# Variants of a minibinder against a probable molybdenum cofactor guanylyltransferase

A loop cysteine, flanked by lysine and glycine, lay within the site that an 89-residue minibinder covered on its target, a probable molybdenum cofactor guanylyltransferase. All structures and binding effects below came from computed models, and none was measured.

Target sequence: MKEEIGGIIMAGGMSSRMGTDKALVTFEGKRLIDYAIDLLKPFCSEIIISTNIRAHEKLGLRTVADVYQKCGPIGGLHAALAETNFDHNIVISCDVPFVQPELIELLLANTSGFNAVVPTHKCGVEPLIAVYRKEMASFFETQLIERNYKLQQVIHSSKLNLLEVDHLVAKYPRLFDNMNSMEELNKF

Starting binder: MRKYFPNVDLSKLSDELLEKLGKRVNAALFGYKPSFEDFEFENEEDKKEIEKIFEGMDPNKMDDEVYDRLEEFQELLKEEYYKRVRERQ

Predicted complex (target, then binder):
């Protein structure tokens, strides 16, 4: 029986790469961030938006800004995990509108004994579509102080479950498509 | 807008080579030095191109530029993999 689950939407770091507020960009008539919110709602008792953009305060969810600024995605992850009230937290970037509830269910089913559950597949890992324990916040803070910002290397030294998900990629061919790297924003 | 690989085209790679490269890039990003013993290179030019992707990799200390280059290449590999999965449906 799972106690209450937190949700964390990573909205700050992705927006700066595009030069626009990617979280509020629409795809098929719906803001990218709303895909993430709708995905997490059935699982999460509270959803926090990790963002350094003040306008995101108007989205009606608690926002959390980086404590250690300009440190890449680990900075946002640290701040949100420090602020969450929940031991287990579903983390998702705001630019992955095709992520399915079945992936979330699988990640949550595989948390026992681990501080992080991160999908892996034939060509890489997805550390920003994952489950993290709140206690990782202090570990991330230590890494940030030591200027270790490389998220994949940082989580490797934790109790990490790299969960094979190739069967879900086969079932959902767009599962991990993100709008930033695919030029899909230009084609929709 | 790829900084390190603006013109790379991965569509010609076999599925086997794509997967092997993906595993090596993943290992490198986790701080392990990759091995190419199971790669079948047609010529020295292809071998040199592949090894150049991993140039400067140090398992004890990865330079930020090397990490960023490998991370960009991982994204390109993932994009090609997702494209192939979509085309097979």
């Amino acid at each position: 029986m799972k106690e209450e689950i937190g949700g964390i939407i990573m909205a700050g770091g992705m927006s700066s790469r595009m030069g626009t507020d990617k979280a509020l960009v629409t795809f098929e008539g719906k803001r990218l961030i709303d895909y993430a919110i709708d995905l997490l709602k059935p699982f999460c008792s509270e959803i926090i938006i990790s963002t350094n953009i003040r306008a995101h305060e108007k989205l009606g969810l608690r926002t959390v800004a980086d404590v250690y600024q300009k440190c890449g995605p680990i900075g946002g992850l640290h701040a949100a995990l420090a602020e969450t009230n929940f031991d287990h937290n579903i983390v998702i970037s705001c630019d992955v509108p095709f992520v399915q509830p079945e992936l979330i269910e699988l990640l949550l089913a595989n948390t026992s004994g681990f501080n992080a559950v991160v999908p892996t597949h034939k060509c890489g890992v997805e550390p920003l579509i994952a489950v993290y324990r709140k206690e990782m916040a202090s570990f991330f803070e230590t890494q940030l102080i030591e200027r270790n910002y490389k998220l994949q290397q940082v989580i490797h030294s934790s109790k990490l479950n790299l969960l094979e998900v190739d069967h879900l990629v086969a079932k959902y061919p767009r599962l991990f498509d993100n709008m930033n790297s695919m030029e899909e924003l230009n084609k929709f | 807008m790829r900084k390190y690989f603006p013109n790379v085209d991965l569509s010609k790679l076999s599925d086997e080579l794509l997967e092997k490269l993906g595993k090596r890039v993943n290992a490198a990003l986790f701080g392990y030095k990759p091995s190419f013993e199971d790669f079948e290179f047609e010529n020295e030019e292809d071998k040199k191109e592949i090894e150049k992707i991993f140039e400067g990799m140090d398992p004890n200390k990865m330079d930020d530029e090397v990490y960023d280059r490998l991370e960009e290449f991982q994204e390109l590999l993932k994009e090609e993999y997702y494209k192939r999965v979509r085309e097979r449906q």

Residues numbered up to 89 belong to the binder, and all higher numbers cited belong to the target. Binder helices 1 and 3 met the target loop around C123 and the helix bearing Q152 and H156, while the end of helix 3 reached the loop around D177. Each variant was made from, and compared with, the current lead, initially the starting binder.

## 1. G22A/Y32T

G22 in helix 1 grazed K122 and C123, while the loop residue Y32 lay against H156 and hydrogen-bonded to it. The pair was predicted to strengthen binding and became the current lead. A22 rested on C123, whereas T32 scarcely reached H156. The added methyl group may have improved the fit, but neither mutation was tested alone.

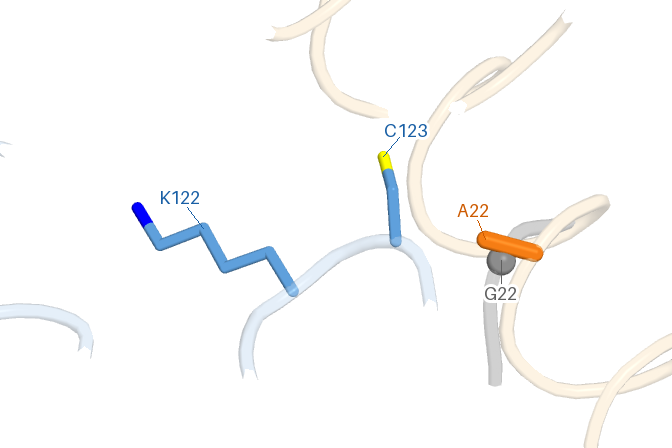
G22A beside target K122 and C123, with the old side chain gray, the new one orange and target residues blue. Throughout, dashed lines are the polar contacts of just the one model drawn; the description keeps to bonds found in a majority of the models.

## 2. K78I/Y82N

In helix 3, K78 lay along H121, C123 and G124, hydrogen-bonded to the V125 backbone and formed a salt bridge with E126. Y82 hydrogen-bonded to H121 and E126 and contacted F176. With both replaced, modelled binding was severely compromised. The variant could not be placed reliably, perhaps because neither shorter side chain could sustain the polar network around E126.

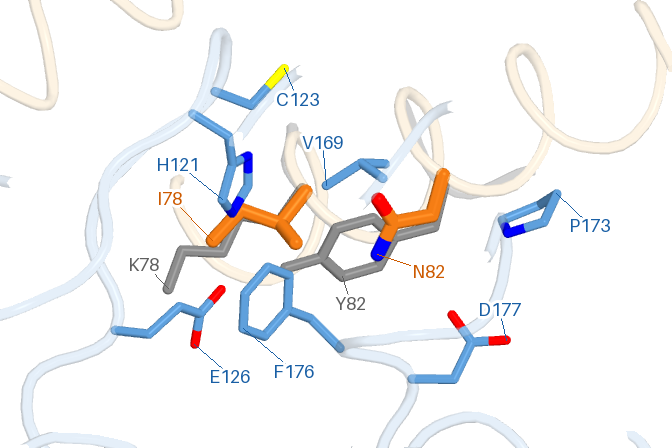
K78I/Y82N with target H121, C123, E126 and F176.

## 3. T32L

The loop residue T32 made only glancing contact with H156. Predicted binding under T32L was essentially preserved, and threonine stayed. L32 settled against H156, while elsewhere Y81 regained contact with H121 and D64 lost its packing against K150. Restoring bulk beside this target histidine apparently offered little net benefit.

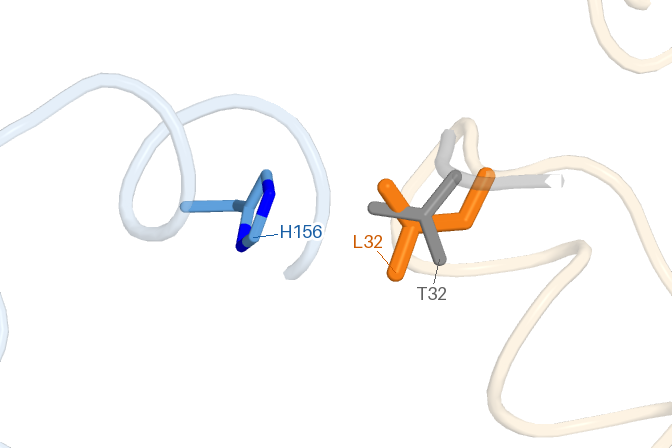
T32L next to target H156.

## 4. L29N/K78S

L29 in helix 1 leaned on Q152, and K78 linked helix 3 to V125 and E126. In the models, L29N/K78S looked like a far worse binder than the current lead. No dependable arrangement emerged. Serine lacks the reach and charge of lysine, a plausible cause, although the more polar residue at 29 may have contributed.

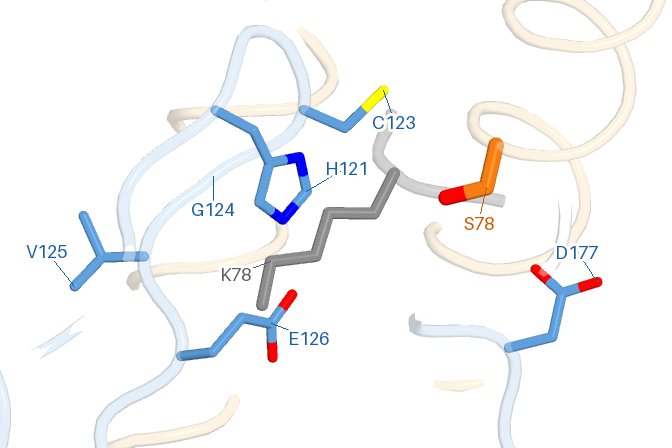
K78S with target H121, C123, V125 and E126.

## 5. K78F

K78, which ran along the C123 loop to pair with E126, was the only residue changed. The variant lost much of its predicted affinity, and its position on the target was uncertain. Phenylalanine offers ample nonpolar surface but neither a charge nor a side-chain hydrogen-bond donor, suggesting that bulk could not replace the lysine amino group.

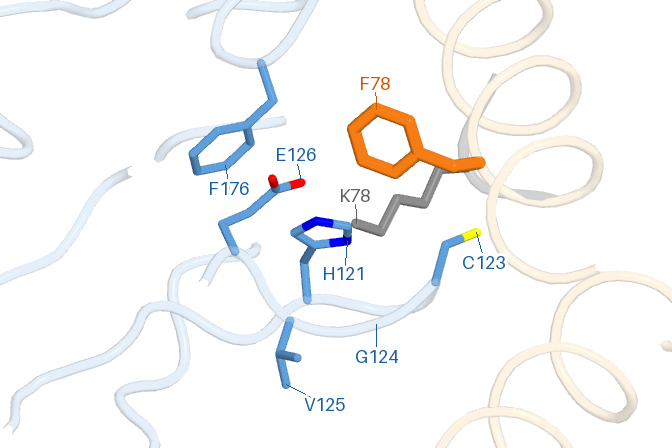
K78F with target H121, G124, V125, E126 and F176.

## 6. R2E/L77Y/K78V

R2, near the amino terminus, had no lasting target contact; in helix 3, L77 brushed C123 and K78 engaged V125 and E126. Together the mutations were computed to make the design bind far worse. No trustworthy complex resulted. Loss of K78 could have sufficed, given variant 5, so little could be inferred about R2E or L77Y.

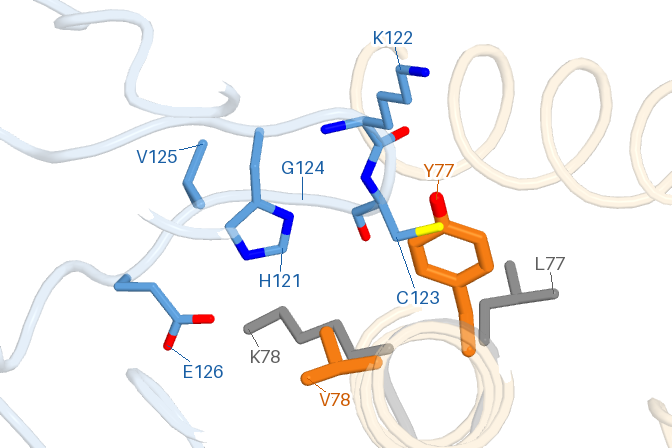
L77Y/K78V laid onto the earlier design's pose, near target H121, C123, V125 and E126.

## 7. M1A/L29Q/Y81N

The terminal M1 had no consistent partner, and L29 contacted Q152. Y81 in helix 3 lay against K122, C123 and V169 and hydrogen-bonded to D166. The combination was expected to weaken binding greatly, and the models settled on no clear placement. Asparagine probably could not span the space filled by the tyrosine ring, though L29Q may have shared the blame.

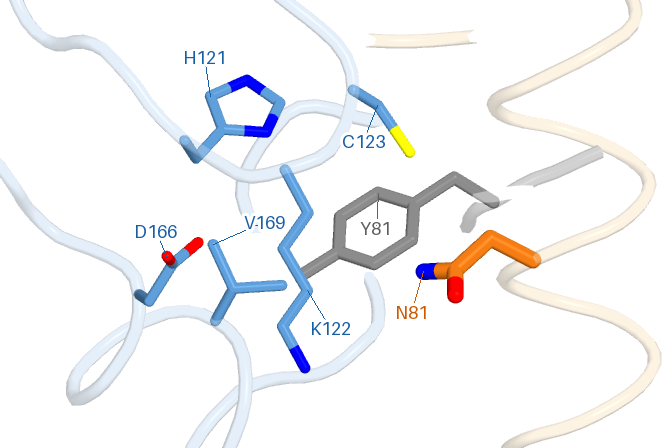
Y81N with target K122, C123, D166 and V169.

## 8. A22G/T32E/R86K

A22 rested on C123 and T32 skimmed H156. R86, late in helix 3, contacted P173 and R174 and formed a salt bridge with D177. With these mutations, modelled binding improved, and the variant became the current lead.

K86 kept the P173 contact and the salt bridge, the restored G22 only grazed the target, and E32 had no stable partner. Elsewhere, N26 and Q74 gained contact with G124, and L77 with C123. Closer seating on that loop may have helped, but no single mutation could be credited.

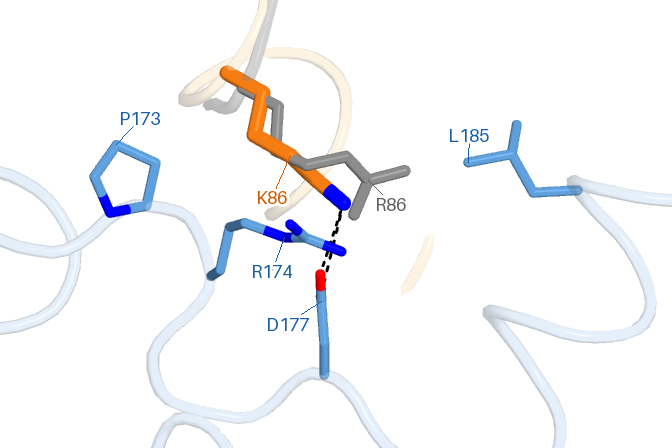
R86K with target P173, R174 and D177.

## 9. L18M/D64E/Q89F

L18 in helix 1 contacted C123, and D64 in helix 3 contacted K150. The terminal Q89 lay on P173 and hydrogen-bonded to the A170 backbone. Predicted binding under this combination was strongly impaired. E64 gained a salt bridge with K150, but M18 hardly reached C123, F89 lost the hydrogen bond, and L29 left Q152. These losses may have outweighed the new charge pair.

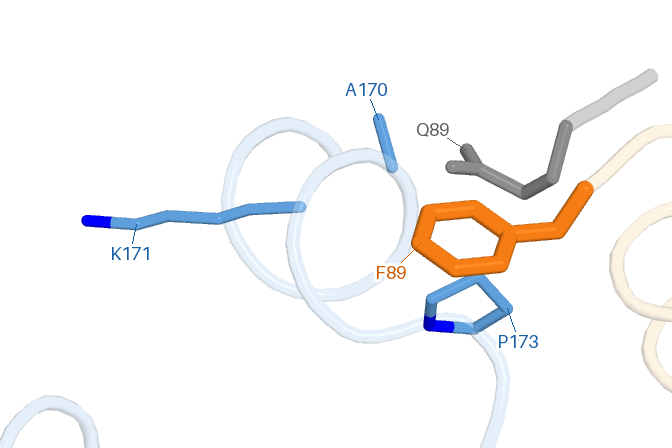
Q89F beside target A170, K171 and P173.

## 10. L18F/F30Y/Q89E

F30 in helix 1 sat among V125, Q152, H156, L160 and L162, while L18 met C123 and Q89 met A170 and P173. The modelled variant looked like a worse binder than the current lead. F18 disengaged, E89 merely brushed R174, and Y30 kept H156 and L162 but lost the rest of its patch, where a hydroxyl may have fitted poorly. New salt bridges from K23 to E164 and D166 apparently did not compensate.

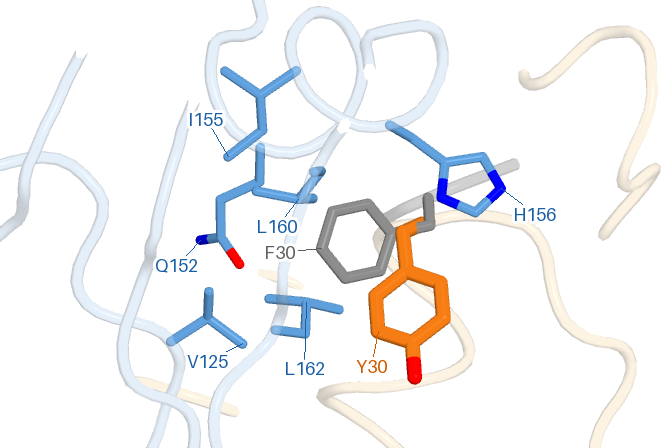
F30Y with target V125, Q152, H156, L160 and L162.

## 11. G31S/D68Y

The loop residue G31 lightly touched Q153, and D68 in helix 3 formed a salt bridge with K150. The variant roughly kept its predicted affinity and was not carried forward. S31 made a backbone hydrogen bond with Q153, while Y68 only skimmed Y149 and K150. D64 took over the salt bridge, which may have cushioned the loss of the neighbouring carboxylate.

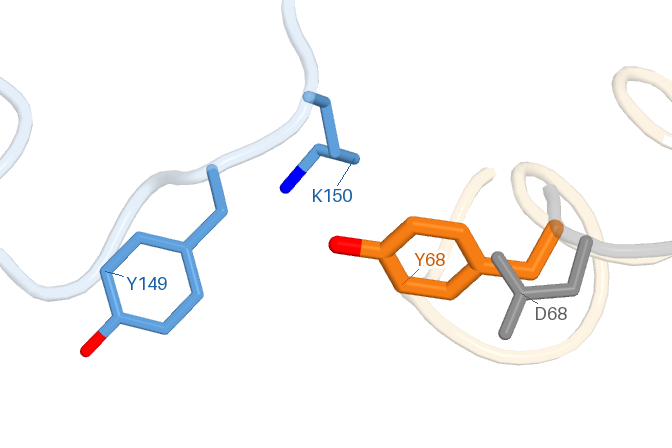
D68Y beside target Y149 and K150.

## 12. Y82K

Y82 hydrogen-bonded to H121 and E126, with its ring against H121, V169 and F176. Y82K was computed to make the design bind far worse. The binder shifted, K82 contacted D177 and hydrogen-bonded to N178, and L18 and L29 lost their respective contacts with C123 and Q152. A flexible amine seemingly could not stand in for a rigid ring bearing a well-placed hydroxyl.

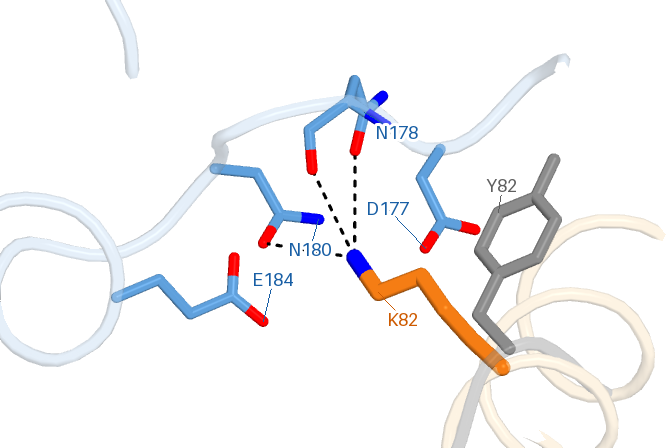
Y82K with the old binder laid onto the new pose, near target D177, N178, N180 and E184.

## 13. F30L/Y81Q

F30 occupied the patch around H156 and L162, and Y81 spanned from the C123 loop to D166 and V169. The prediction was that F30L/Y81Q would sharply weaken binding. The bound geometry was too uncertain to assign contacts. Removing aromatic rings from both helices probably cost substantial packing, although their separate shares were unknown.

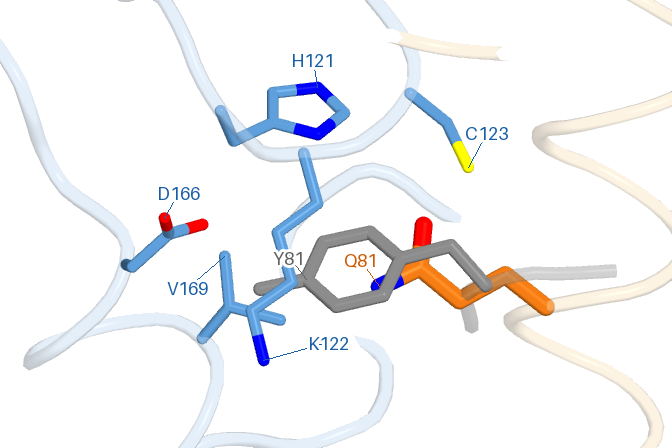
Y81Q with target H121, C123, D166 and V169.

## 14. G22A/F30M/Y82R

G22 grazed K122 and C123, F30 filled the patch beside H156, and Y82 bonded to H121 and E126. With all three changed, modelled binding was compromised. A22 met C123, and M30 retained V125, H156 and L162. R82 contacted F176, formed a salt bridge with D177 and hydrogen-bonded to S181. Like lysine before it, arginine abandoned H121 and E126, a possible cause that could not be separated from the other mutations.

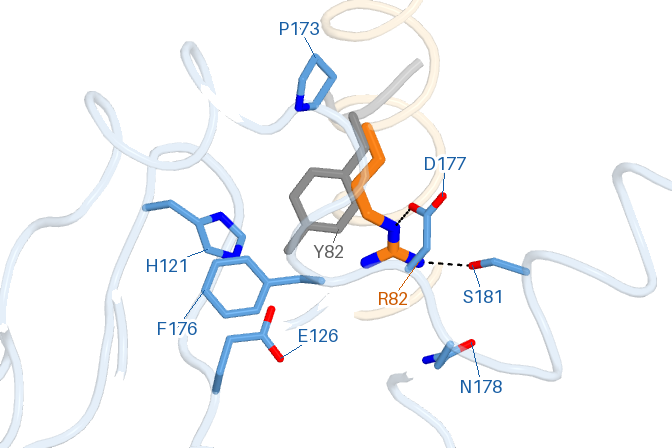
Y82R with target H121, E126, F176, D177 and S181.

## 15. Y67T

Y67 in helix 3 lay against K150 and Q153 and hydrogen-bonded to the Q152 backbone. Predicted binding under Y67T was heavily impaired. T67 retained only K150, while L29 parted from Q152 and Y82 from V169. Threonine also carries a hydroxyl, but was presumably too short to deliver it to the target backbone.

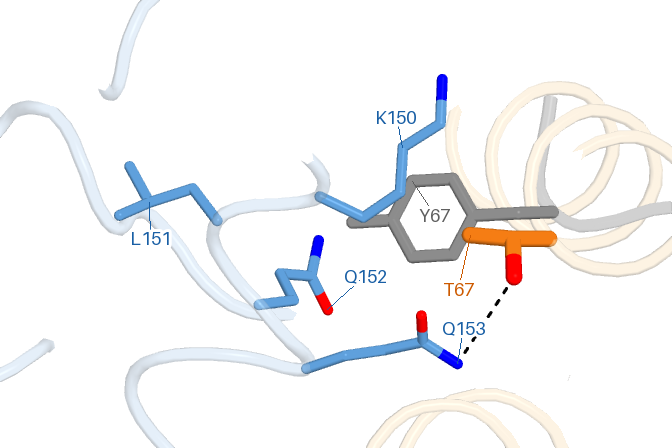
Y67T with target K150, L151, Q152 and Q153.

## 16. M62N/Y82W

The loop residue M62 made marginal contact with Q153, and Y82 sat among H121, E126, V169 and F176. By prediction, M62N/Y82W looked like a much poorer binder than the current lead. It adopted no well-defined position. Tryptophan is larger than tyrosine and lacks its hydroxyl, so aromatic character alone may have been insufficient, although an effect of M62N was not excluded.

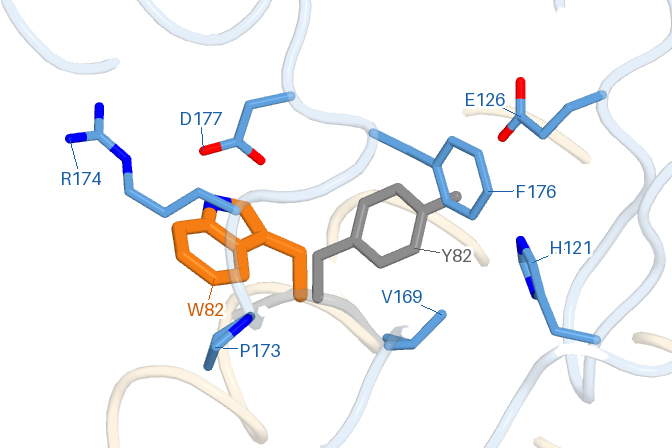
Y82W laid onto the earlier design's pose, near target H121, E126, V169 and F176.

## 17. F30H/Y81D

F30 contacted a largely nonpolar patch including V125, L160 and L162, and Y81 lay on the C123 loop and hydrogen-bonded to D166. The variant suffered a large loss of computed affinity and yielded no reliable complex. Histidine may have been too polar for the patch, and aspartate may have both removed packing and repelled D166.

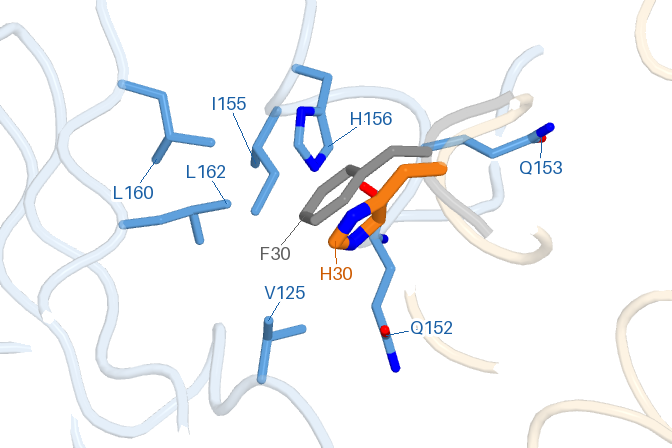
F30H with target V125, H156, L160 and L162.

## 18. N26T

N26 in helix 1 rested against G124. N26T was predicted to make the design bind better, and it became the current lead. T26 only lightly touched C123, G124, V125 and Q152. Backbone hydrogen bonds appeared from L29 to Q153 and from F30 to H156, and K23 met K122, although F30, D64 and Y67 each lost some packing. The contacts of T26 itself did not explain the gain; the compact side chain may have let helix 1 settle more favorably.

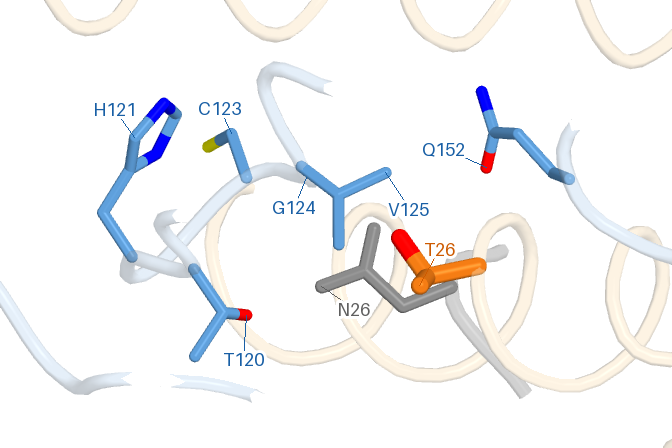
N26T with target C123, G124, V125 and Q152.

## The best design and what the target favored

Variant 18 was the best overall. It differed from the start by N26T/Y32E/R86K, position 22 having returned to glycine, and was predicted to bind far better than the starting binder, through a confidently modelled interface.

Final binder: MRKYFPNVDLSKLSDELLEKLGKRVTAALFGEKPSFEDFEFENEEDKKEIEKIFEGMDPNKMDDEVYDRLEEFQELLKEEYYKRVKERQ

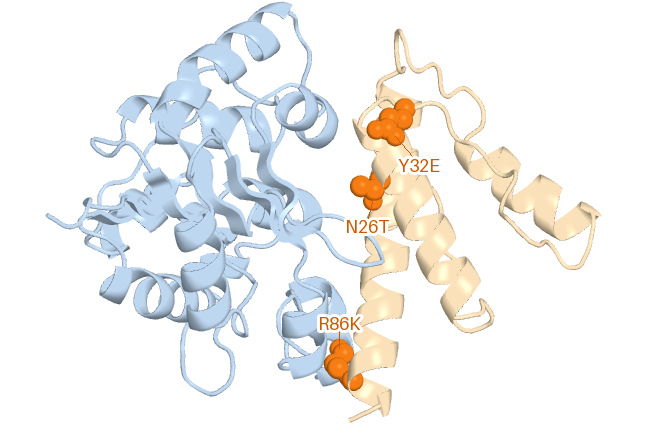
The final complex, with the target pale blue, the binder pale orange and side chains that differ from the start as orange spheres.

The predictions favored long side chains on helix 3 that combined packing with a polar tip. Single mutations supported lysine at 78, reaching E126 and the V125 backbone; tyrosine at 82, bonding to H121 and E126; and tyrosine at 67, reaching the backbone around Q152. Combined mutations suggested, less directly, tyrosine at 81 between C123 and D166, phenylalanine at 30 against H156 and L162, and leucines at 18 and 29.

Around this core, the models preferred threonine to asparagine at 26, accepted varied residues at 32, and retained a positive charge at 86 facing D177 and a carboxylate near K150. They argued against removing the charge at 78, shortening the core aromatic residues, or trading their packing and hydrogen bonds for new salt bridges at the edge of the site.